The target was a zinc finger protein, or possibly one domain of it: MSEIVVYELDRPGAARSPAASSAGPASGAERRVRKVHAAPAAPGSRTTTGPRTLCGKDTFAMETAGWKPSEHPGAPWYPEEHASVVCPDCDAVMET

The starting antibody Fv, numbered sequentially along each chain, was: VH: EVQLQQSGAELVKPGASVKLSCKASGYTFTDYLMHWVKQRPGQGLEWIGLIWTGFGEPYYNEKFKTRATLTVDKSSSTAYMQLSSLTSEDSAVYYCARTEPGSLYLDMDVWGTGTTVTVSS VL: QIVLTQSPALMAASPGEKVTITCSVSSSVDTSFFHWYQQKSETSPKPWIYGTSNLASGVPIRFSGSGSGTSYSLTISSLEAEDAATYYCQQIYSPRSTFGGGTKLEIK

Folding the sequences together gives this model.
């Protein structure tokens, strides 16, 4: 199915792409993943998320992880380094 | 080259409706949200709402929710805003502007050329 | 419900002067979601400063932005004639976007 992983960050909606930019906003604060969600991907896109997570949260300010569960058969639907912060409601939907 | 080309000026009567267009080129239309912004002559910018172009799902400023309708035609990479029950308060320049969802900043990085709407009796 | 208040609404300054424009926000906002736009007469707004302090492409280095919480500013270290414009602050409180009322900057 066409889902994509999105991150709710410690700082609301604030995250940098690790590949694109070394220049962030001031303060240099570390951005930690607070919660991992799944959302529908935009049709034909590997990176663009839909408006809401499977649990109903607004994705507008969430960071797109660049991780599609369909591309990782046999693994959890989420990156394993974030297993402790997986949204339980999204997990329930993804368990199909 | 990324561009948002807006439709030409509109002269309309009070009580009528107008449908404005914003045609995107130079990028994948469904990868970006589209905003609409109003600017009355000599005044500031007022956000009307946005639409998730890949899903056709709008979100409105409550002030405009009952009269504005945001839609898209993905096949032509065009966003539309229809504004109904026009009054003289609706005489303004209307801009479309895009935002990359899931980005760090969510700024409006490209703006359209603007469409002037004049409501006159 | 968030209100952005720009100060001053109108100002004039001479070439070479340091200019500071302020934007107060009614509630604290993430600095990554605070932006400035420049608009010259009869043109569309242009991205100018994004994420509080990052200059958009092509913006002269005499411009800078700063701020946190409820208080933000745009500074021009040495005013030039082409800087005459109206400057708008913007904040985003997901997904709602709100603009300040603008600061019109004139030369002389």
């Amino acid at each position: 199915m066409s889902e994509i992983v999105v991150y709710e960050l410690d700082r609301p909606g604030a995250a940098r792409s690790p590949a694109a930019s070394s220049a962030g906003p001031a303060s240099g604060a570390e951005r930690r993943v607070r919660k991992v969600h799944a959302a529908p991907a935009a049709p034909g896109s590997r990176t663009t998320t839909g408006p809401r997570t499977l649990c109903g949260k607004d994705t507008f300010a969430m960071e797109t992880a660049g991780w599609k569960p369909s591309e990782h058969p046999g693994a959890p639907w989420y990156p394993e380094e974030h297993a402790s912060v997986v949204c339980p409601d999204c997990d329930a939907v993804m368990e199909t | 080259e990324v561009q948002l080309q807006q439709s030409g000026a509109e002269l309309v009567k009070p009580g009528a409706s107008v449908k404005l267009s914003c045609k995107a080129s130079g990028y994948t239309f469904t990868d970006y949200l589209m905003h609409w912004v109003k600017q009355r002559p000599g005044q500031g910018l007022e956000w009307i709402g946005l639409i998730w172009t890949g899903f056709g799902e709008p979100y409105y400023n409550e002030k405009f929710k009952t009269r504005a309708t945001l839609t898209v035609d993905k096949s032509s990479s065009t966003a539309y805003m229809q504004l109904s029950s026009l009054t003289s308060e609706d005489s303004a320049v209307y801009y479309c502007a895009r935002t990359e969802p899931g980005s760090l900043y969510l700024d409006m990085d490209v703006w359209g050329t603007g469409t002037t709407v004049t409501v006159s009796s | 419900q968030i209100v952005l208040t720009q100060s001053p609404a109108l100002m004039a300054a001479s070439p070479g002067e340091k200019v500071t424009i302020t934007c107060s926000v009614s509630s604290s906002v993430d600095t990554s979601f605070f932006h400035w736009y420049q608009q010259k007469s009869e043109t569309s707004p242009k991205p100018w400063i994004y994420g509080t302090s990052n200059l958009a492409s092509g913006v002269p280095i005499r411009f800078s932005g700063s701020g946190s919480g409820t208080s933000y500013s745009l500074t021009i270290s040495s005013l030039e004639a082409e800087d005459a414009a109206t400057y708008y602050c913007q904040q985003i409180y997901s997904p709602r976007s709100t603009f300040g009322g603008g600061t019109k900057l004139e030369i002389k």

All structures and binding outcomes here came from computation, and none was measured.

The first mutant, light D30V, was expected to be a much weaker binder than the starting design, which served as the reference. Light Asp30 in CDR-L1 had only grazed target Arg11, and with valine the complex could not be modelled reliably. Removing a negative charge near an arginine may have mattered, but so faint a contact hardly explained the size of the loss.

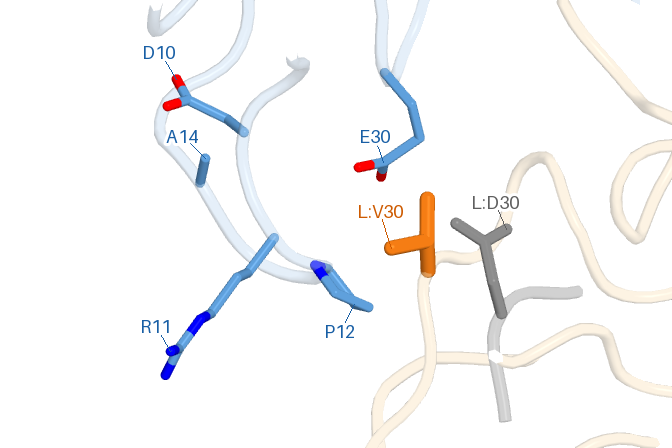
Light D30V near target Asp10, Arg11 and Pro12, with the old side chain in gray, the new one in orange and target residues in blue. In every panel, a dashed line is a polar contact in that particular model; the text follows the consensus of the predictions, so the two can differ.

Heavy L33I with heavy G102S was predicted to be very harmful. Leu33 in CDR-H1 had rested against target Phe60, while Gly102 in CDR-H3 had brushed Phe60 and Met62 to Thr64. The mutant had no dependable binding mode, so neither mutation could be singled out.

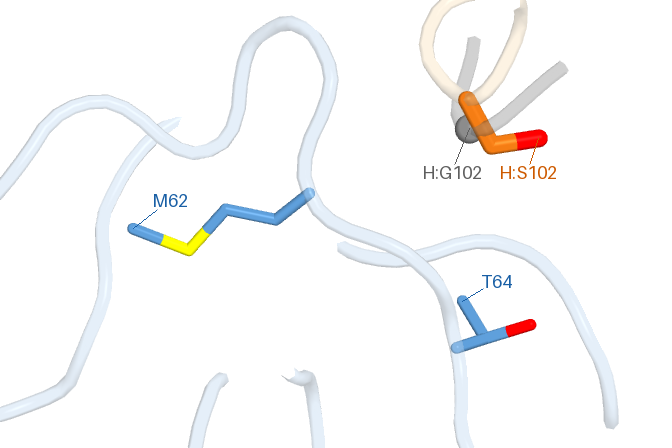
Heavy G102S with target Met62 and Thr64.

Pairing heavy G102Y with light F33L gave what was expected to be a far weaker binder. A large ring replaced the glycine beside the target's Phe60 loop, and light Phe33 in CDR-L1 lost the ring that had covered target Ala61. Crowding or lost packing could have been responsible, but the model was too uncertain to tell.

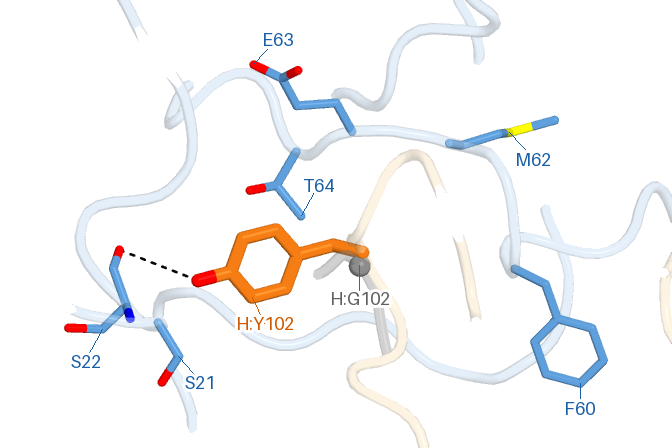
Heavy G102Y with target Phe60, Met62, Glu63 and Thr64.

Light S94R was predicted to be very harmful. Ser94 in CDR-L3 had sat in light contact with target Asp58, Phe60 and Ala61. Arginine might seem a natural partner for the aspartate, yet no trustworthy complex emerged, perhaps because the long side chain had too little room.

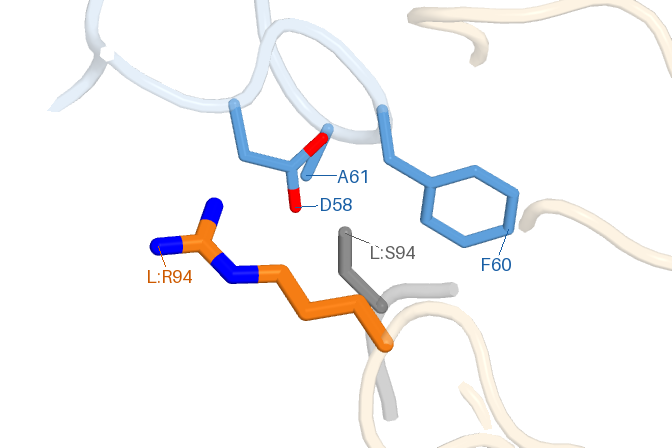
Light S94R with target Asp58, Phe60 and Ala61.

With heavy L106R, the antibody was expected to be a stronger binder, and this mutant became the reference. Leu106 in CDR-H3 had lain against target Phe60 and Ala61. Arginine kept the Ala61 contact and hydrogen bonded to the backbone of Phe60 and Met62, which leucine's side chain cannot do. The pose shifted, light Asp30 gained a salt bridge to target Arg31, and light Pro95 left Phe60. The new polar contacts probably accounted for the gain.

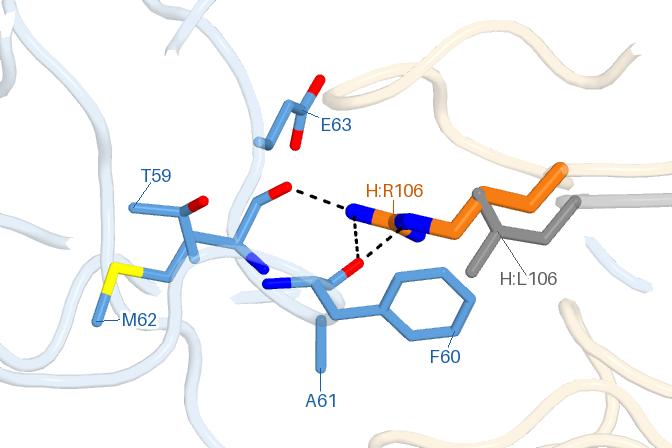
Heavy L106R with target Phe60, Ala61 and Met62.

The combination of heavy L33N, heavy F55Y and light S32N was predicted to be very harmful. Heavy Asn33 lost leucine's contact with target Phe60, and light Asn32 lost serine's hydrogen bond to target Arg31. In CDR-H2, Tyr55 kept most of phenylalanine's packing, against target Ala42, Pro43, Gly50 and Pro51, and hydrogen bonded to the Ala41 backbone. Heavy Tyr59 also gained a bond to target Arg52. The losses apparently outweighed these gains, though the tyrosine substitution was never tested alone.

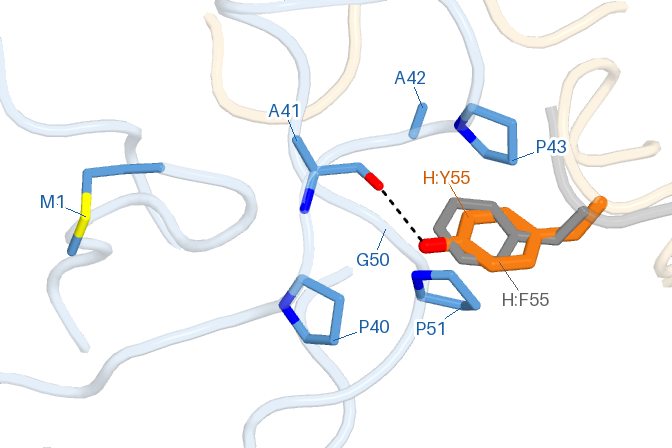
Heavy F55Y with target Ala41, Ala42, Pro43, Gly50 and Pro51.

A mutant carrying heavy Y105L, light G51R and light I92V was expected to be a much weaker binder. Of the original residues, only light Ile92 had a steady contact, with target Phe60. Valine may have been too short to keep it, or the other mutations may have disturbed the antibody's loops. No reliable complex was available to settle this.

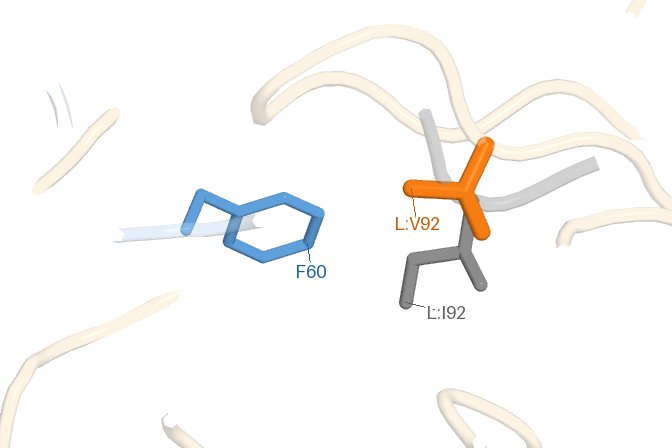
Light I92V with target Phe60.

Heavy G102I together with light P95S was predicted to be helpful, and both entered the reference. Gly102 had been making a backbone hydrogen bond with target Thr64, which isoleucine exchanged for side-chain packing. Light Ser95 brushed target Phe60, where proline had no longer made steady contact. Heavy Phe55 reached target Thr49 and heavy Tyr59 bonded to target Arg52, while heavy Asp31 lost its bond to target Thr48 and heavy Leu33 and Leu50 left Phe60. Isoleucine's added surface was a plausible source of the gain, but the two mutations were not separated.

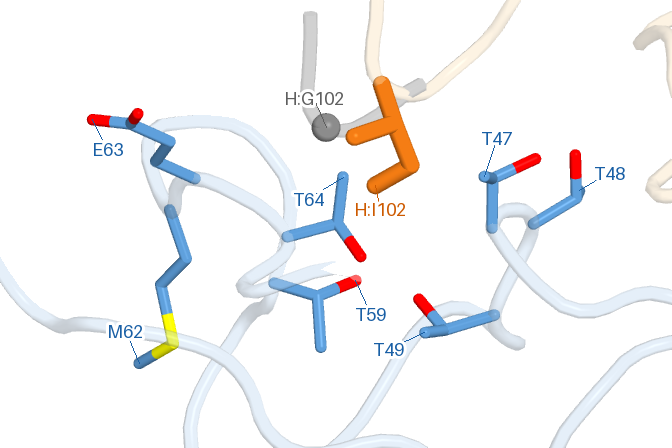
Heavy G102I with target Thr59, Met62, Glu63 and Thr64.

On its own, heavy R106S was predicted to be very harmful. Arg106 had leaned on target Phe60 and hydrogen bonded to its backbone, whereas the short serine held no steady contact. The pose shifted and heavy Phe55 lost target Ala41, suggesting that arginine had been anchoring this arrangement.

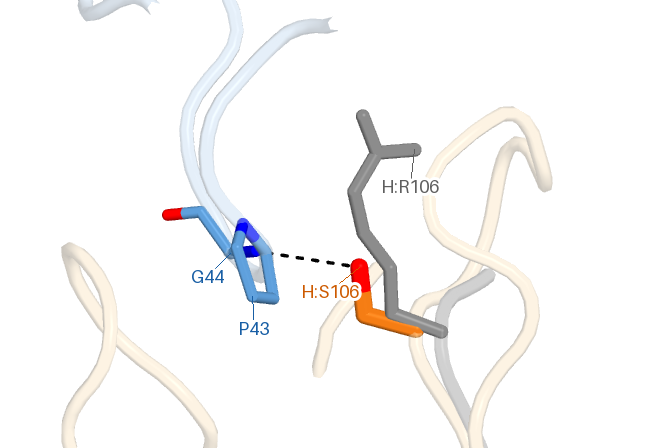
Heavy R106S with target Pro43 and Gly44, the old binder laid onto the new pose.

The next mutant combined heavy S103Q, R106S and D107Y, all in CDR-H3, and was expected to be a stronger binder than the reference, which it replaced. Ser103 had made no steady contact, but glutamine hydrogen bonded to both the side chain and backbone of target Thr59 and lay against Met62 and Thr64. Position 106 again lost its contacts, and position 107 had no steady ones before or after. In the shifted pose, heavy Ile102 settled onto target Thr59 and Phe60, heavy Asp31 regained target Thr48, and heavy Trp52 left target Thr49.

Since R106S alone had done badly, the other mutations must have compensated in the model. Glutamine, with its reach and an amide that both donates and accepts hydrogen bonds, probably supplied a replacement anchor, although Tyr107 could have helped indirectly.

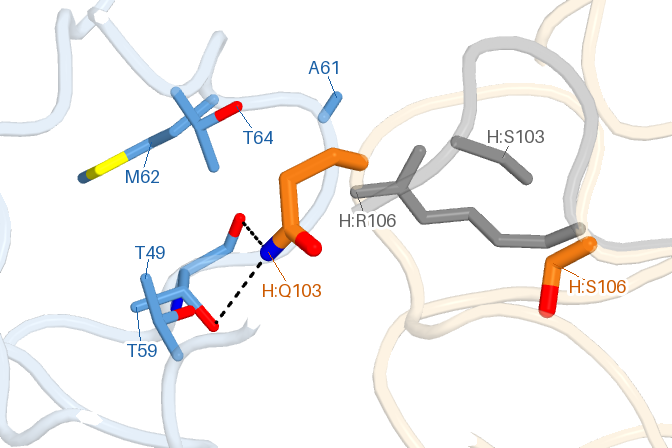
Heavy S103Q and R106S with target Thr59, Ala61, Met62 and Thr64, the old binder laid onto the new pose.

Heavy T30V plus light F33L was predicted to be harmful. Like threonine, heavy Val30 only skimmed target Ala42, Pro43 and Thr48, and light Leu33 kept phenylalanine's contacts with target Phe60 and Ala61. The pose moved, however, and heavy Leu33 and Trp52 gained packing. Heavy Asp31 lost its bond to Thr48, and heavy Ile102 lost both Phe60 and a backbone hydrogen bond with Ala61. The cost seemed to lie in these indirect changes.

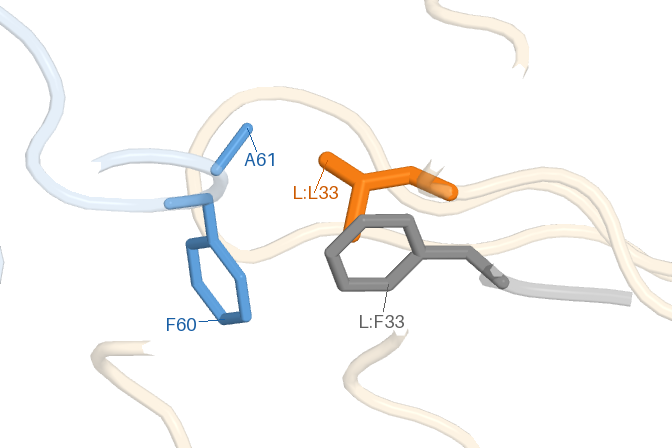
Light F33L with target Phe60 and Ala61.

Light Y93M was expected to make a far weaker binder. Tyr93 in CDR-L3 had pressed against target Phe60, which methionine only grazed. Heavy Asp31 and Ile102 lost the same contacts as in the previous mutant, despite new heavy-chain packing elsewhere. A flat ring probably supported Phe60 better than a flexible chain did.

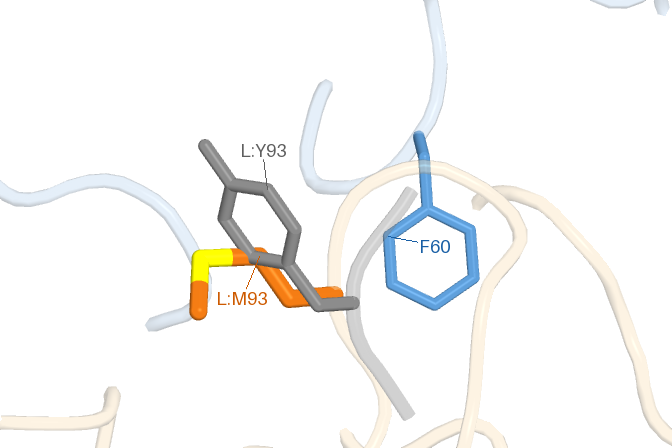
Light Y93M with target Phe60.

The prediction for heavy E57W was that it would be very harmful. Glu57 in CDR-H2 had formed a salt bridge with target Arg52, and with tryptophan the binding mode became uncertain. Lost charge pairing was the simplest explanation, with added bulk another possibility.

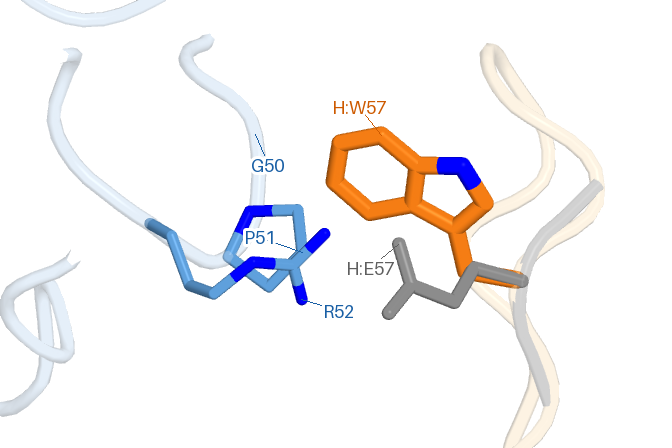
Heavy E57W with target Gly50, Pro51 and Arg52, the mutant laid onto the earlier design's pose.

Heavy Q103Y with light F33L was expected to yield a much weaker binder. Tyr103 kept target Thr64 but gave up Thr59 and Met62, hydrogen bonding to Thr47 instead. Light Leu33 held target Phe60 but not Ala61. Heavy Asp31 and Ile102 lost their hydrogen bonds, and light Ile92 replaced Tyr93 against Phe60. The bond to Thr47 looked like a poor trade for glutamine's grip, though F33L may have shared the blame.

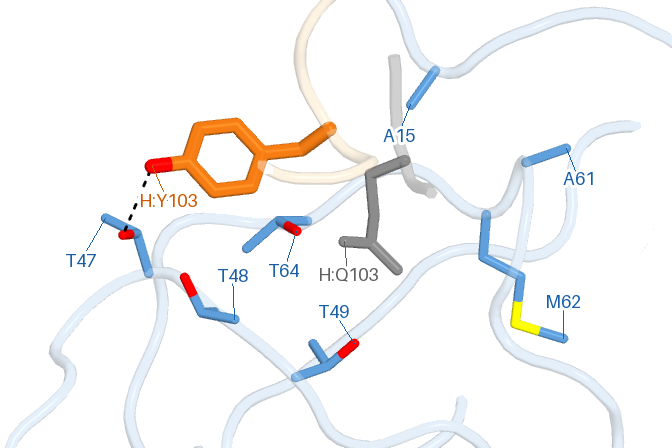
Heavy Q103Y with target Thr47, Met62 and Thr64.

Heavy W52Y was predicted to be very harmful. Tyrosine at this CDR-H2 position contacted target Gly50 and Pro51 just as tryptophan had, but heavy Asp31 lost target Thr48 and heavy Gln103 lost target Thr64. The local contacts did not explain the drop, though the larger indole may have helped position the target for neighbouring loops.

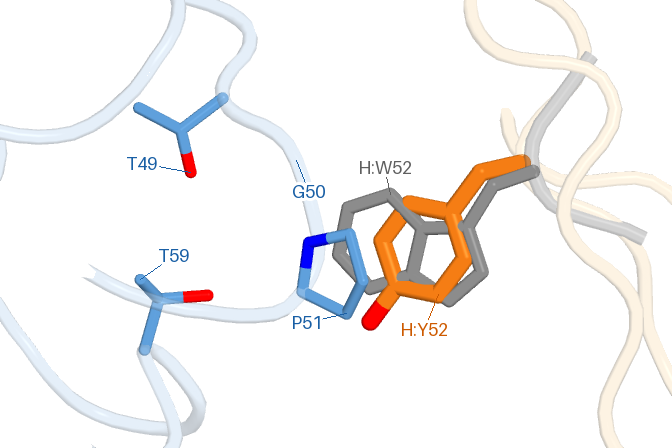
Heavy W52Y with target Thr49, Gly50 and Pro51.

A far weaker binder was expected from heavy I102W. Isoleucine had lain against target Thr59 and Phe60, with its backbone bonded to Ala61, whereas tryptophan contacted Thr48 and Thr64. Neighbouring Gln103 lost its hold on target Thr59 and Met62, and extra packing by heavy Phe55 did not compensate. The indole was probably too large for isoleucine's site.

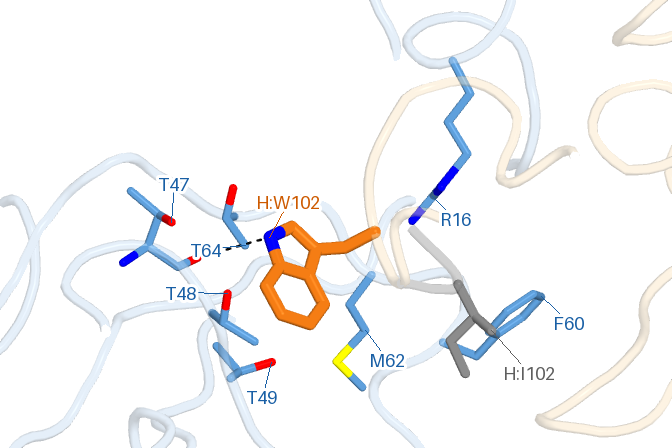
Heavy I102W with target Thr48, Phe60 and Thr64, the old binder laid onto the new pose.

Together, heavy G54R, Y59F and Q103I were predicted to be very harmful. Gly54 in CDR-H2 had skimmed target Pro43, but in an altogether different pose, arginine grazed target Leu54 and Val93. Heavy Phe59, lacking the hydroxyl, traded the bond to target Arg52 for contact with Pro51. Heavy Ile103 lost glutamine's bonds and merely brushed target Ser2, Ala41 and Pro43. Any of the three could have dislodged the antibody.

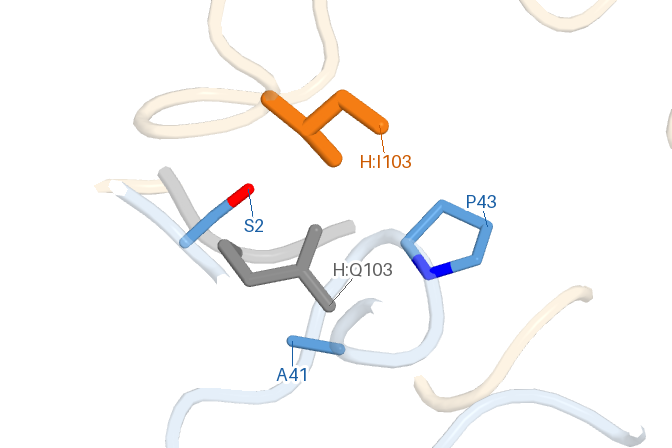
Heavy Q103I with target Ser2, Ala41 and Pro43, the old binder laid onto the new pose.

Heavy G54H alone was expected to give a much weaker binder. The pose again changed, and histidine made no steady contact where glycine had approached target Pro43. This suggested that the position needed glycine's small size or backbone freedom.

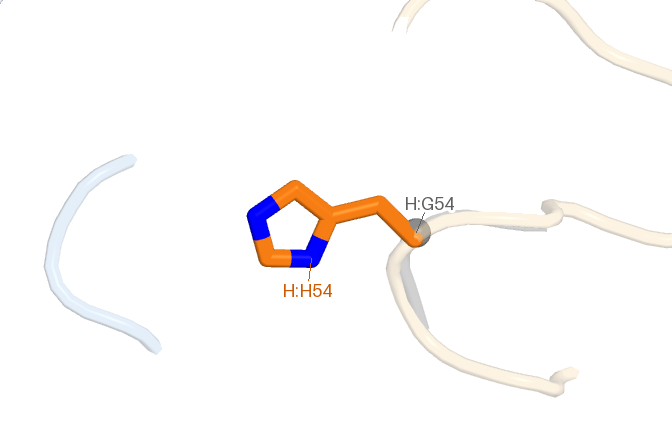
Heavy G54H, with the old binder laid onto the new pose and no target residue close enough to draw.

The best design was the reference reached with heavy S103Q, R106S and D107Y. Relative to the start it carried heavy G102I, S103Q, L106S and D107Y and light P95S, and it was expected to be a far stronger binder, with a confidently modelled interface: VH: EVQLQQSGAELVKPGASVKLSCKASGYTFTDYLMHWVKQRPGQGLEWIGLIWTGFGEPYYNEKFKTRATLTVDKSSSTAYMQLSSLTSEDSAVYYCARTEPIQLYSYMDVWGTGTTVTVSS VL: QIVLTQSPALMAASPGEKVTITCSVSSSVDTSFFHWYQQKSETSPKPWIYGTSNLASGVPIRFSGSGSGTSYSLTISSLEAEDAATYYCQQIYSSRSTFGGGTKLEIK

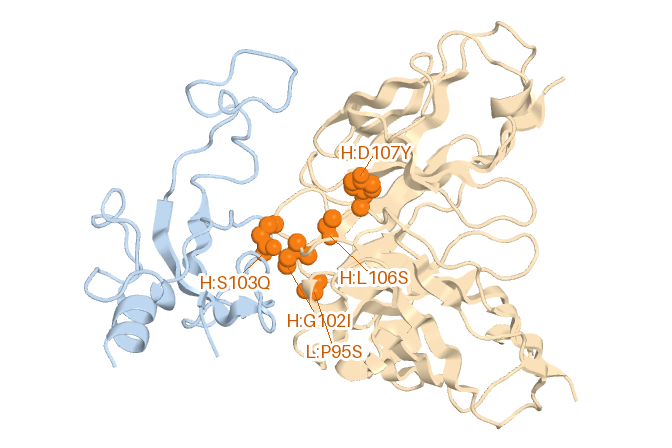
The whole final complex, with the target pale blue, the binder pale orange and side chains that differ from the start as orange spheres.

Overall, the predictions favored a close hold on the target loop from Asp58 to Thr64. That meant a medium-sized hydrophobic residue at heavy 102 and glutamine at heavy 103 to bond with target Thr59. It also meant aromatic rings at light 33 and 93 around target Phe60, and a small polar serine at light 94 bonding to target Asp58. Arginine at heavy 106 was favored until the mutations at 103 and 107 made it dispensable.

On the neighbouring patch, the models favored heavy Trp52 over target Gly50 and Pro51, and heavy Phe55 across the Pro40 to Ala42 strand, Thr49 and Gly50. Target Arg52 paired with acidic heavy Glu57 and hydroxyl-bearing heavy Tyr59, while heavy Asp31 bonded to target Ser45 and Thr48. The changes to avoid, by these predictions, were large side chains at heavy 54 and light 94, tryptophan at heavy 57 or 102, shrinking heavy Trp52, removing the ring at light 93, and giving up heavy Gln103's bonds to target Thr59.